Researcher: The site on this target poses a mixed chemical problem. A greasy patch on its strands calls for nonpolar side chains, yet an acid and a lysine lie alongside, and a neighbouring loop offers bare backbone. The target is a secretion system C-terminal sorting domain-containing protein from Cecembia lonarensis, and the binder is a nanobody. Here are the sequences, each numbered straight along its chain rather than by an antibody scheme.

Target sequence: MVYQDGSNLLSSIVAIKVLERPEPIITLGYVLKENQNSHLNSVQLDVNFKHLKTPVQQVAFYVNDVFLGSSNSFPFTYIWDYVLPGSYRVKAIATDDFGGELVSDYIMVEIDQPNATQEEQGPLLINYSIGPNPTLDYLNLLFDSLESGWDIEVDIIGMSGDQAESYRTIMIGNEVTLDLGHLRPGSYLIYLKGSQKQFPVKRFVKR

Starting nanobody, the first parent sequence: DVQLVESGGGLVQPGGSLRLSCAASESISSSDIMAWYRQGPGEQRELVAVIFSGGALEYADSVKGRFTISRDNAKNMVYLLMSNLRPEDTAVYYCNRRGINPWGQGTQVTVSS

How does that nanobody meet the site?

Modeller: Every structure and every verdict on binding here is computed; none is measured. In the model, binder Phe52 in CDR2 covers the target's greasy patch: Ile157, Leu189, Tyr191 and Val201. Next to it, Ser53 hydrogen-bonds to target Asp155, and Ala56 and Glu58 lie against Tyr191 and Val201. Ile33 in CDR1 rests on Asp155. From the framework, Tyr37, Leu47 and Trp103 hold the target's loop from Gly158 to Gly161, with a backbone-to-backbone hydrogen bond between Leu47 and Met159.

Researcher: Take F52I/L57F first. It trims the aromatic at 52 and adds one at 57, a CDR2 position with no steady contact.

Modeller: Predicted affinity decreases sharply, so the parent sequence stays. Phe52 spans four target residues, and with the pair in place the model no longer settles on a reliable placement. Ile52 is smaller and lacks the flat ring, which may leave the patch poorly covered, but the two substitutions are not separated here.

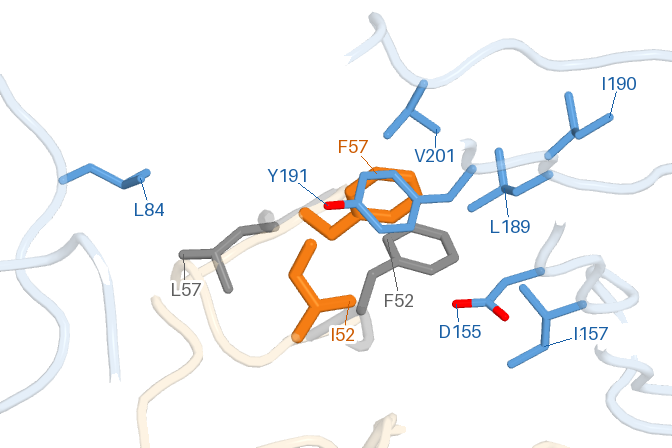
F52I/L57F, with the old side chains in gray, the new ones in orange and target residues including Ile157, Leu189 and Tyr191 in blue. The close-ups each come from a single predicted structure, whose polar contacts are dashed; the discussion ignores those that don't recur across predictions.

Researcher: What if F52I comes with E58F instead, putting the new aromatic where an acid sits against Val201?

Modeller: This round is a predicted tie, and the parent sequence is kept. The nanobody adopts a different pose. Ile52 keeps only Tyr191, while Phe58 reaches Met159, Leu189 and Arg203. The new ring probably makes up for some of the greasy contact lost at 52.

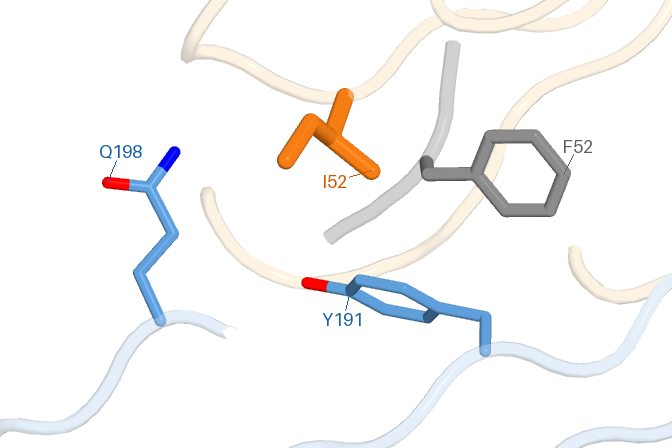
F52I from the F52I/E58F pair, shown near target Tyr191 and Gln198.

Researcher: Over in CDR3, Arg98 only grazes target Ala164. What does R98V do?

Modeller: It is predicted to be tolerated, with no real change in affinity, and it is not carried forward. The pose shifts, and Val98 now touches Ile157, as does Ile33. Swapping a charged side chain for a nonpolar one fits that greasy neighbour, yet the added contact brings no predicted gain.

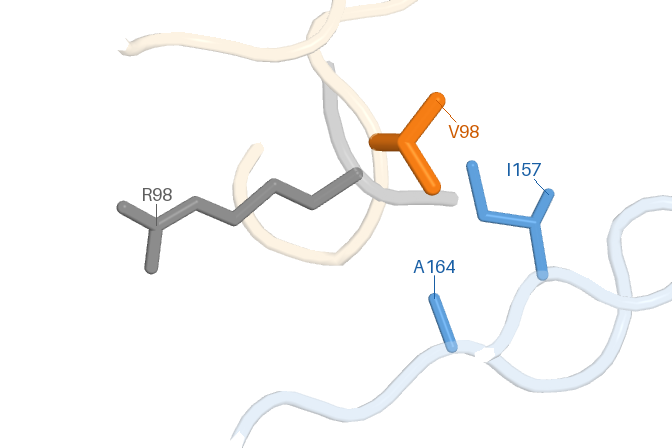
R98V, shown with target Ile157 and Ala164.

Researcher: Next is S53D, at the serine that hydrogen-bonds to Asp155.

Modeller: It is computed to be unfavorable, and the parent sequence stands. The model loses its confident placement of the loop. The likely reason is charge: Asp53 would set one acid against another, target Asp155, where serine is neutral.

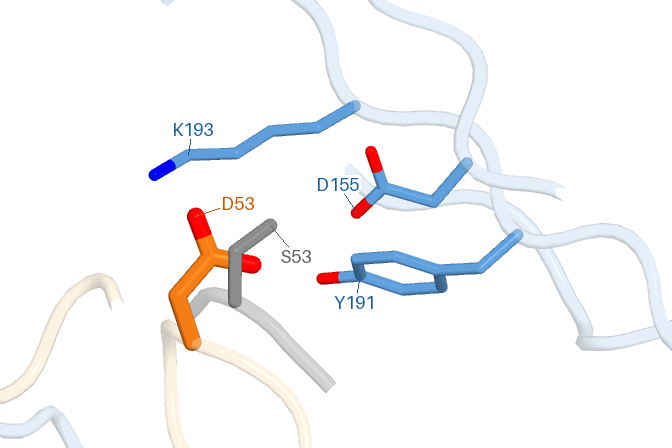
S53D, laid onto the earlier pose beside target Asp155, Tyr191 and Lys193.

Researcher: I33L keeps the same atoms but moves the branch in the side chain. How does it fare?

Modeller: The variant is predicted to bind more weakly, so Ile33 remains. Ile33 lies against Asp155, and no dependable pose replaces that contact. Since size and greasiness barely change, the side chain's shape is the plausible culprit.

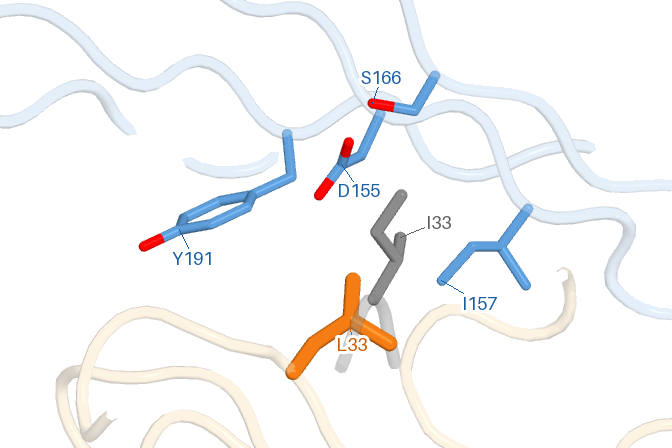
I33L, shown near target Asp155, Ile157, Ser166 and Tyr191.

Researcher: F52Y/G99D keeps an aromatic at 52 but adds a hydroxyl, and puts an acid at a CDR3 glycine.

Modeller: The pair underperforms in silico by a wide margin and is dropped. Phe52 covers the greasy patch and Gly99 lightly touches Gly161 and Ala164; neither new residue is placed with confidence. The polar hydroxyl may suit the patch poorly, and the acid may be unwelcome near the loop, but the round cannot say which matters more.

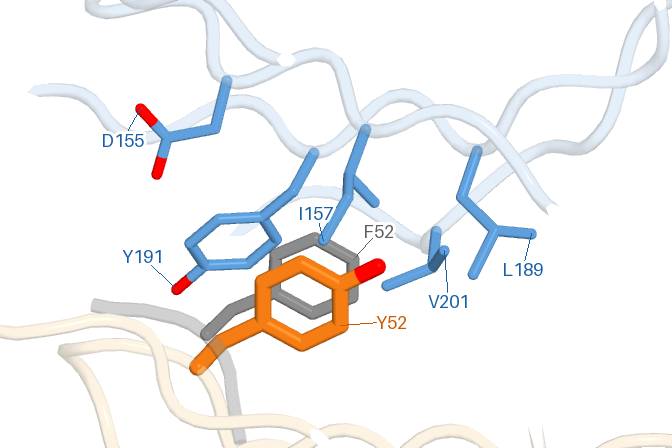
F52Y from the F52Y/G99D pair, laid onto the earlier pose near target Asp155, Ile157, Leu189, Tyr191 and Val201.

Researcher: What about L57I alone?

Modeller: Predicted affinity holds level, and the parent sequence is retained. Neither leucine nor isoleucine at 57 makes a steady contact with the target, although the pose moves a little. A swap between two similar nonpolar residues away from the main contacts would be expected to matter little.

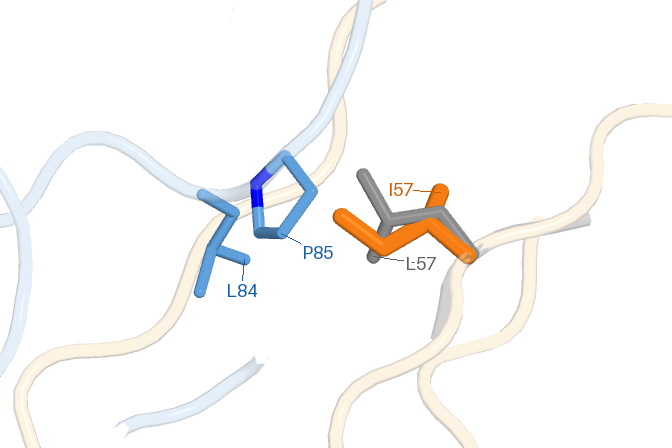
L57I, shown with the nearest target residues, Leu84 and Pro85.

Researcher: G54N puts a polar side chain on a CDR2 glycine.

Modeller: It is predicted to be damaging, and Gly54 stays. The glycine sits close to target Tyr191 and Lys193 with only faint contact, and the asparagine version has no trustworthy pose. Added bulk in a snug spot is a reasonable explanation.

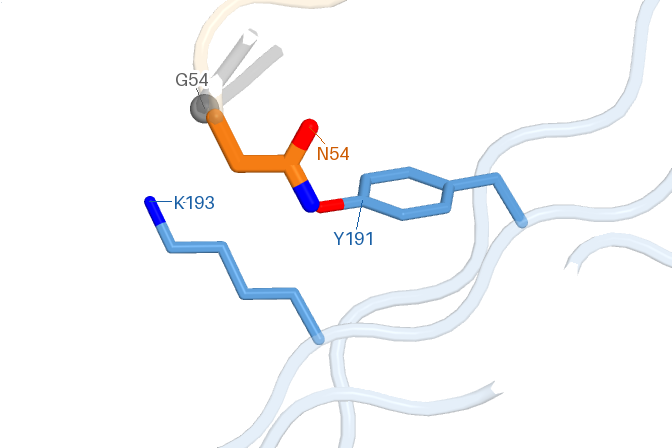
G54N, laid onto the earlier pose beside target Tyr191 and Lys193.

Researcher: F52M/L57D tries a flexible nonpolar chain at 52 and an acid at 57.

Modeller: Predicted affinity falls steeply, and the parent sequence is unchanged. The placement over Ile157, Leu189, Tyr191 and Val201 becomes unreliable. Methionine is greasy but not aromatic, so it may not replace the ring, though Asp57 could share the blame.

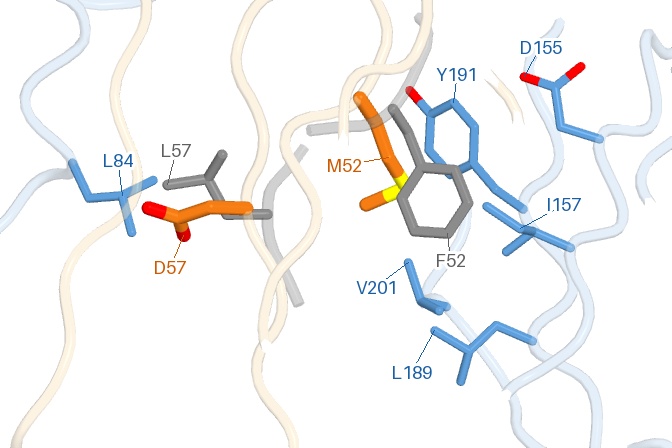
F52M/L57D, laid onto the earlier pose near target residues including Leu84, Ile157, Leu189 and Tyr191.

Researcher: And F52N/A56V, with a polar group at 52 and slightly more bulk at 56?

Modeller: The pair is computed to be strongly unfavorable and goes no further. Phe52 and Ala56 both touch Tyr191 in the parent sequence, and neither replacement is confidently placed. Polar asparagine is a poor match for a nonpolar patch, which probably contributes; the effect of Val56 is hidden.

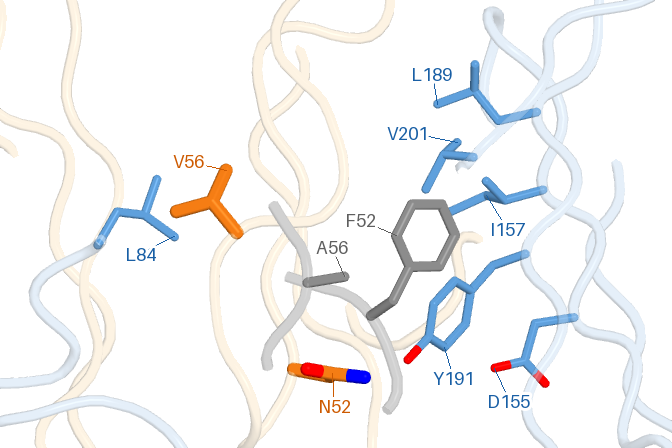
F52N/A56V, laid onto the earlier pose near target residues including Ile157, Leu189, Tyr191 and Val201.

Researcher: S53N/R98N places asparagine in both CDR2 and CDR3.

Modeller: It is predicted to bind much more weakly, so both original residues stay. The hydrogen bond from Ser53 to Asp155 is no longer modelled with confidence, nor is the light touch of residue 98 on Ala164. Asn53 is neutral, so charge repulsion cannot be the reason here, and the contacts do not show which substitution does the harm.

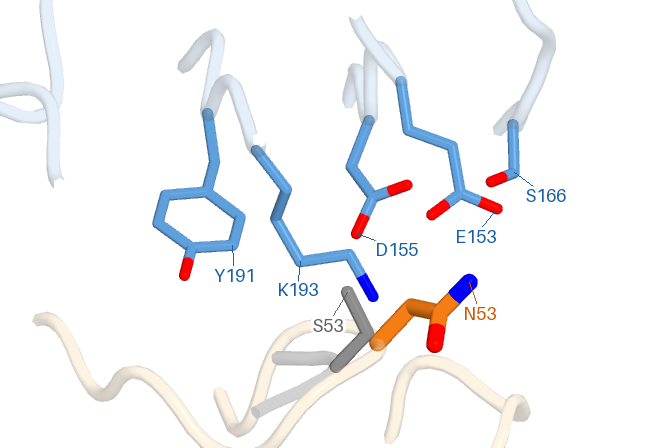
S53N from the S53N/R98N pair, shown near target Glu153, Asp155, Ser166, Tyr191 and Lys193.

Researcher: Position 52 has always changed in company. What does F52L do by itself?

Modeller: Alone, it cuts predicted affinity heavily, and Phe52 is kept. Leucine is nonpolar, yet the model finds no convincing pose for it. That points to the aromatic ring, not greasiness alone, as what the patch rewards in this pose.

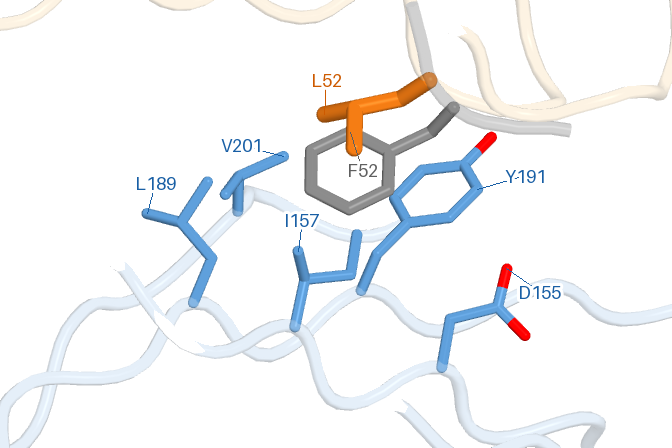
F52L, shown with target Asp155, Ile157, Leu189, Tyr191 and Val201.

Researcher: S53T/A56Y keeps a hydroxyl at 53 and adds a methyl, while 56 gains a large aromatic.

Modeller: The pair outperforms in silico and becomes the new parent sequence. Thr53 hydrogen-bonds to Asp155 and Lys193 through both its side chain and its backbone, and also lies against Asp155. Tyr56 extends from Tyr191 to Gln198 and Val201, where alanine met only Tyr191. The pose shifts, and Leu47 gains Ile157. A retained hydroxyl and a broader aromatic surface plausibly both help, but their shares are unknown.

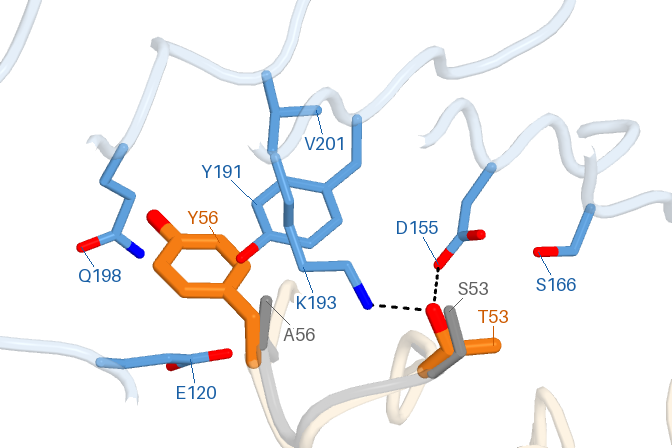
S53T/A56Y, with the old binder laid onto the new pose near target residues including Asp155, Tyr191, Lys193 and Val201.

Researcher: With Thr53 and Tyr56 in place, does I33L behave any differently?

Modeller: It is again predicted to be damaging, this time severely, so the parent sequence keeps Ile33. The contact with Asp155 is once more left without a reliable pose. The same inference about side-chain shape holds in both backgrounds.

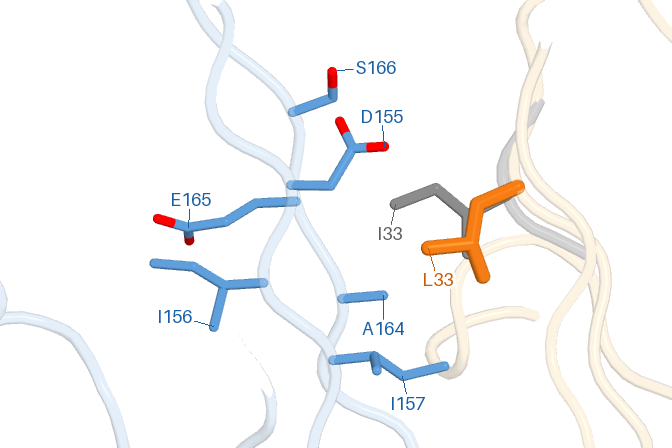
I33L in the newer parent sequence, laid onto its pose near target Asp155, Ile157, Ala164 and Ser166.

Researcher: And R98N, now without a change at 53?

Modeller: The single substitution is predicted to be advantageous and is carried forward. The contacts do not explain why: Arg98 brushes Ala164 and Ser166, while Asn98 brushes only Ala164, in a shifted pose. The result does suggest that Asn98 was not the main fault in S53N/R98N, though the background has changed since.

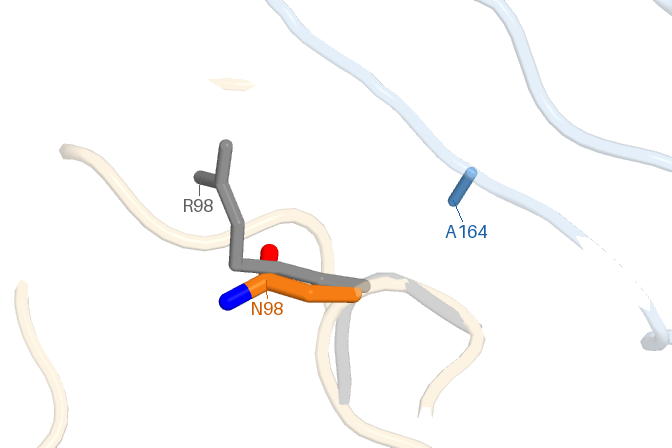
R98N, with the old binder laid onto the new pose beside target Ala164.

Researcher: I100G strips the side chain from a CDR3 residue that has no steady contact.

Modeller: Predicted affinity increases, and Gly100 joins the parent sequence. Its backbone now hydrogen-bonds with the backbone of Gly161 and Asp162, and in the shifted pose the Arg45 side chain hydrogen-bonds to the backbone of Ser160. With no side chain in the way, glycine may let the two chains come closer.

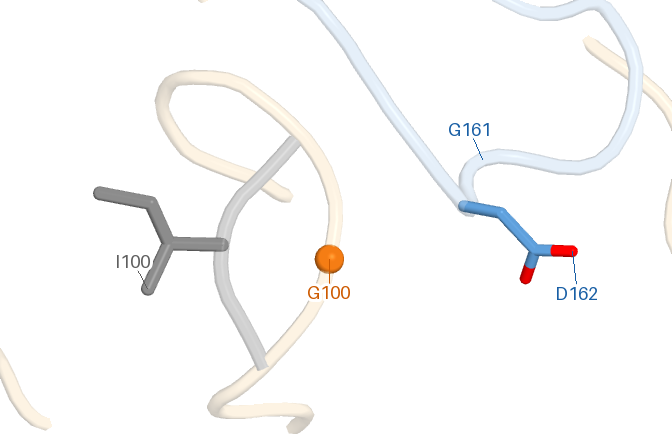
I100G, shown with target Gly161 and Asp162.

Researcher: So which design stands at the end, and what does it carry?

Modeller: The best is the one just reached, with S53T, A56Y, R98N and I100G together. It is predicted to bind far more tightly than the starting nanobody, with a confident interface.

Final nanobody: DVQLVESGGGLVQPGGSLRLSCAASESISSSDIMAWYRQGPGEQRELVAVIFTGGYLEYADSVKGRFTISRDNAKNMVYLLMSNLRPEDTAVYYCNRNGGNPWGQGTQVTVSS

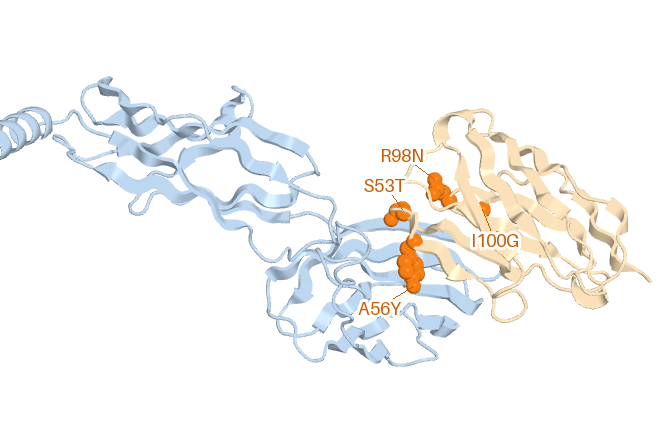
The whole final complex, with the target in pale blue, the binder in pale orange and the substituted side chains as orange spheres.

Researcher: What does this target want from a binder?

Modeller: The predictions favor a flat aromatic at 52 over Ile157, Leu189 and Tyr191. Leucine alone fails there; isoleucine reaches a tie only alongside Phe58 in another pose, and tyrosine was seen only with G99D. At 53, they favor a small hydroxyl residue facing Asp155 and Lys193, and disfavor an acid. Tyrosine at 56 looks useful against Tyr191 and Val201, though it arrived together with Thr53.

Isoleucine is preferred to leucine at 33, and glycine to asparagine at 54. Against the target's loop, Tyr37, Arg45, Leu47 and Trp103 are worth keeping, with glycine at 100 so that backbone can meet backbone. Asparagine at 98 is favored for reasons the contacts leave open, and position 57 tolerates isoleucine. The main things to avoid are losing the ring at 52 without compensation, placing an acid beside Asp155, and adding bulk at Gly54.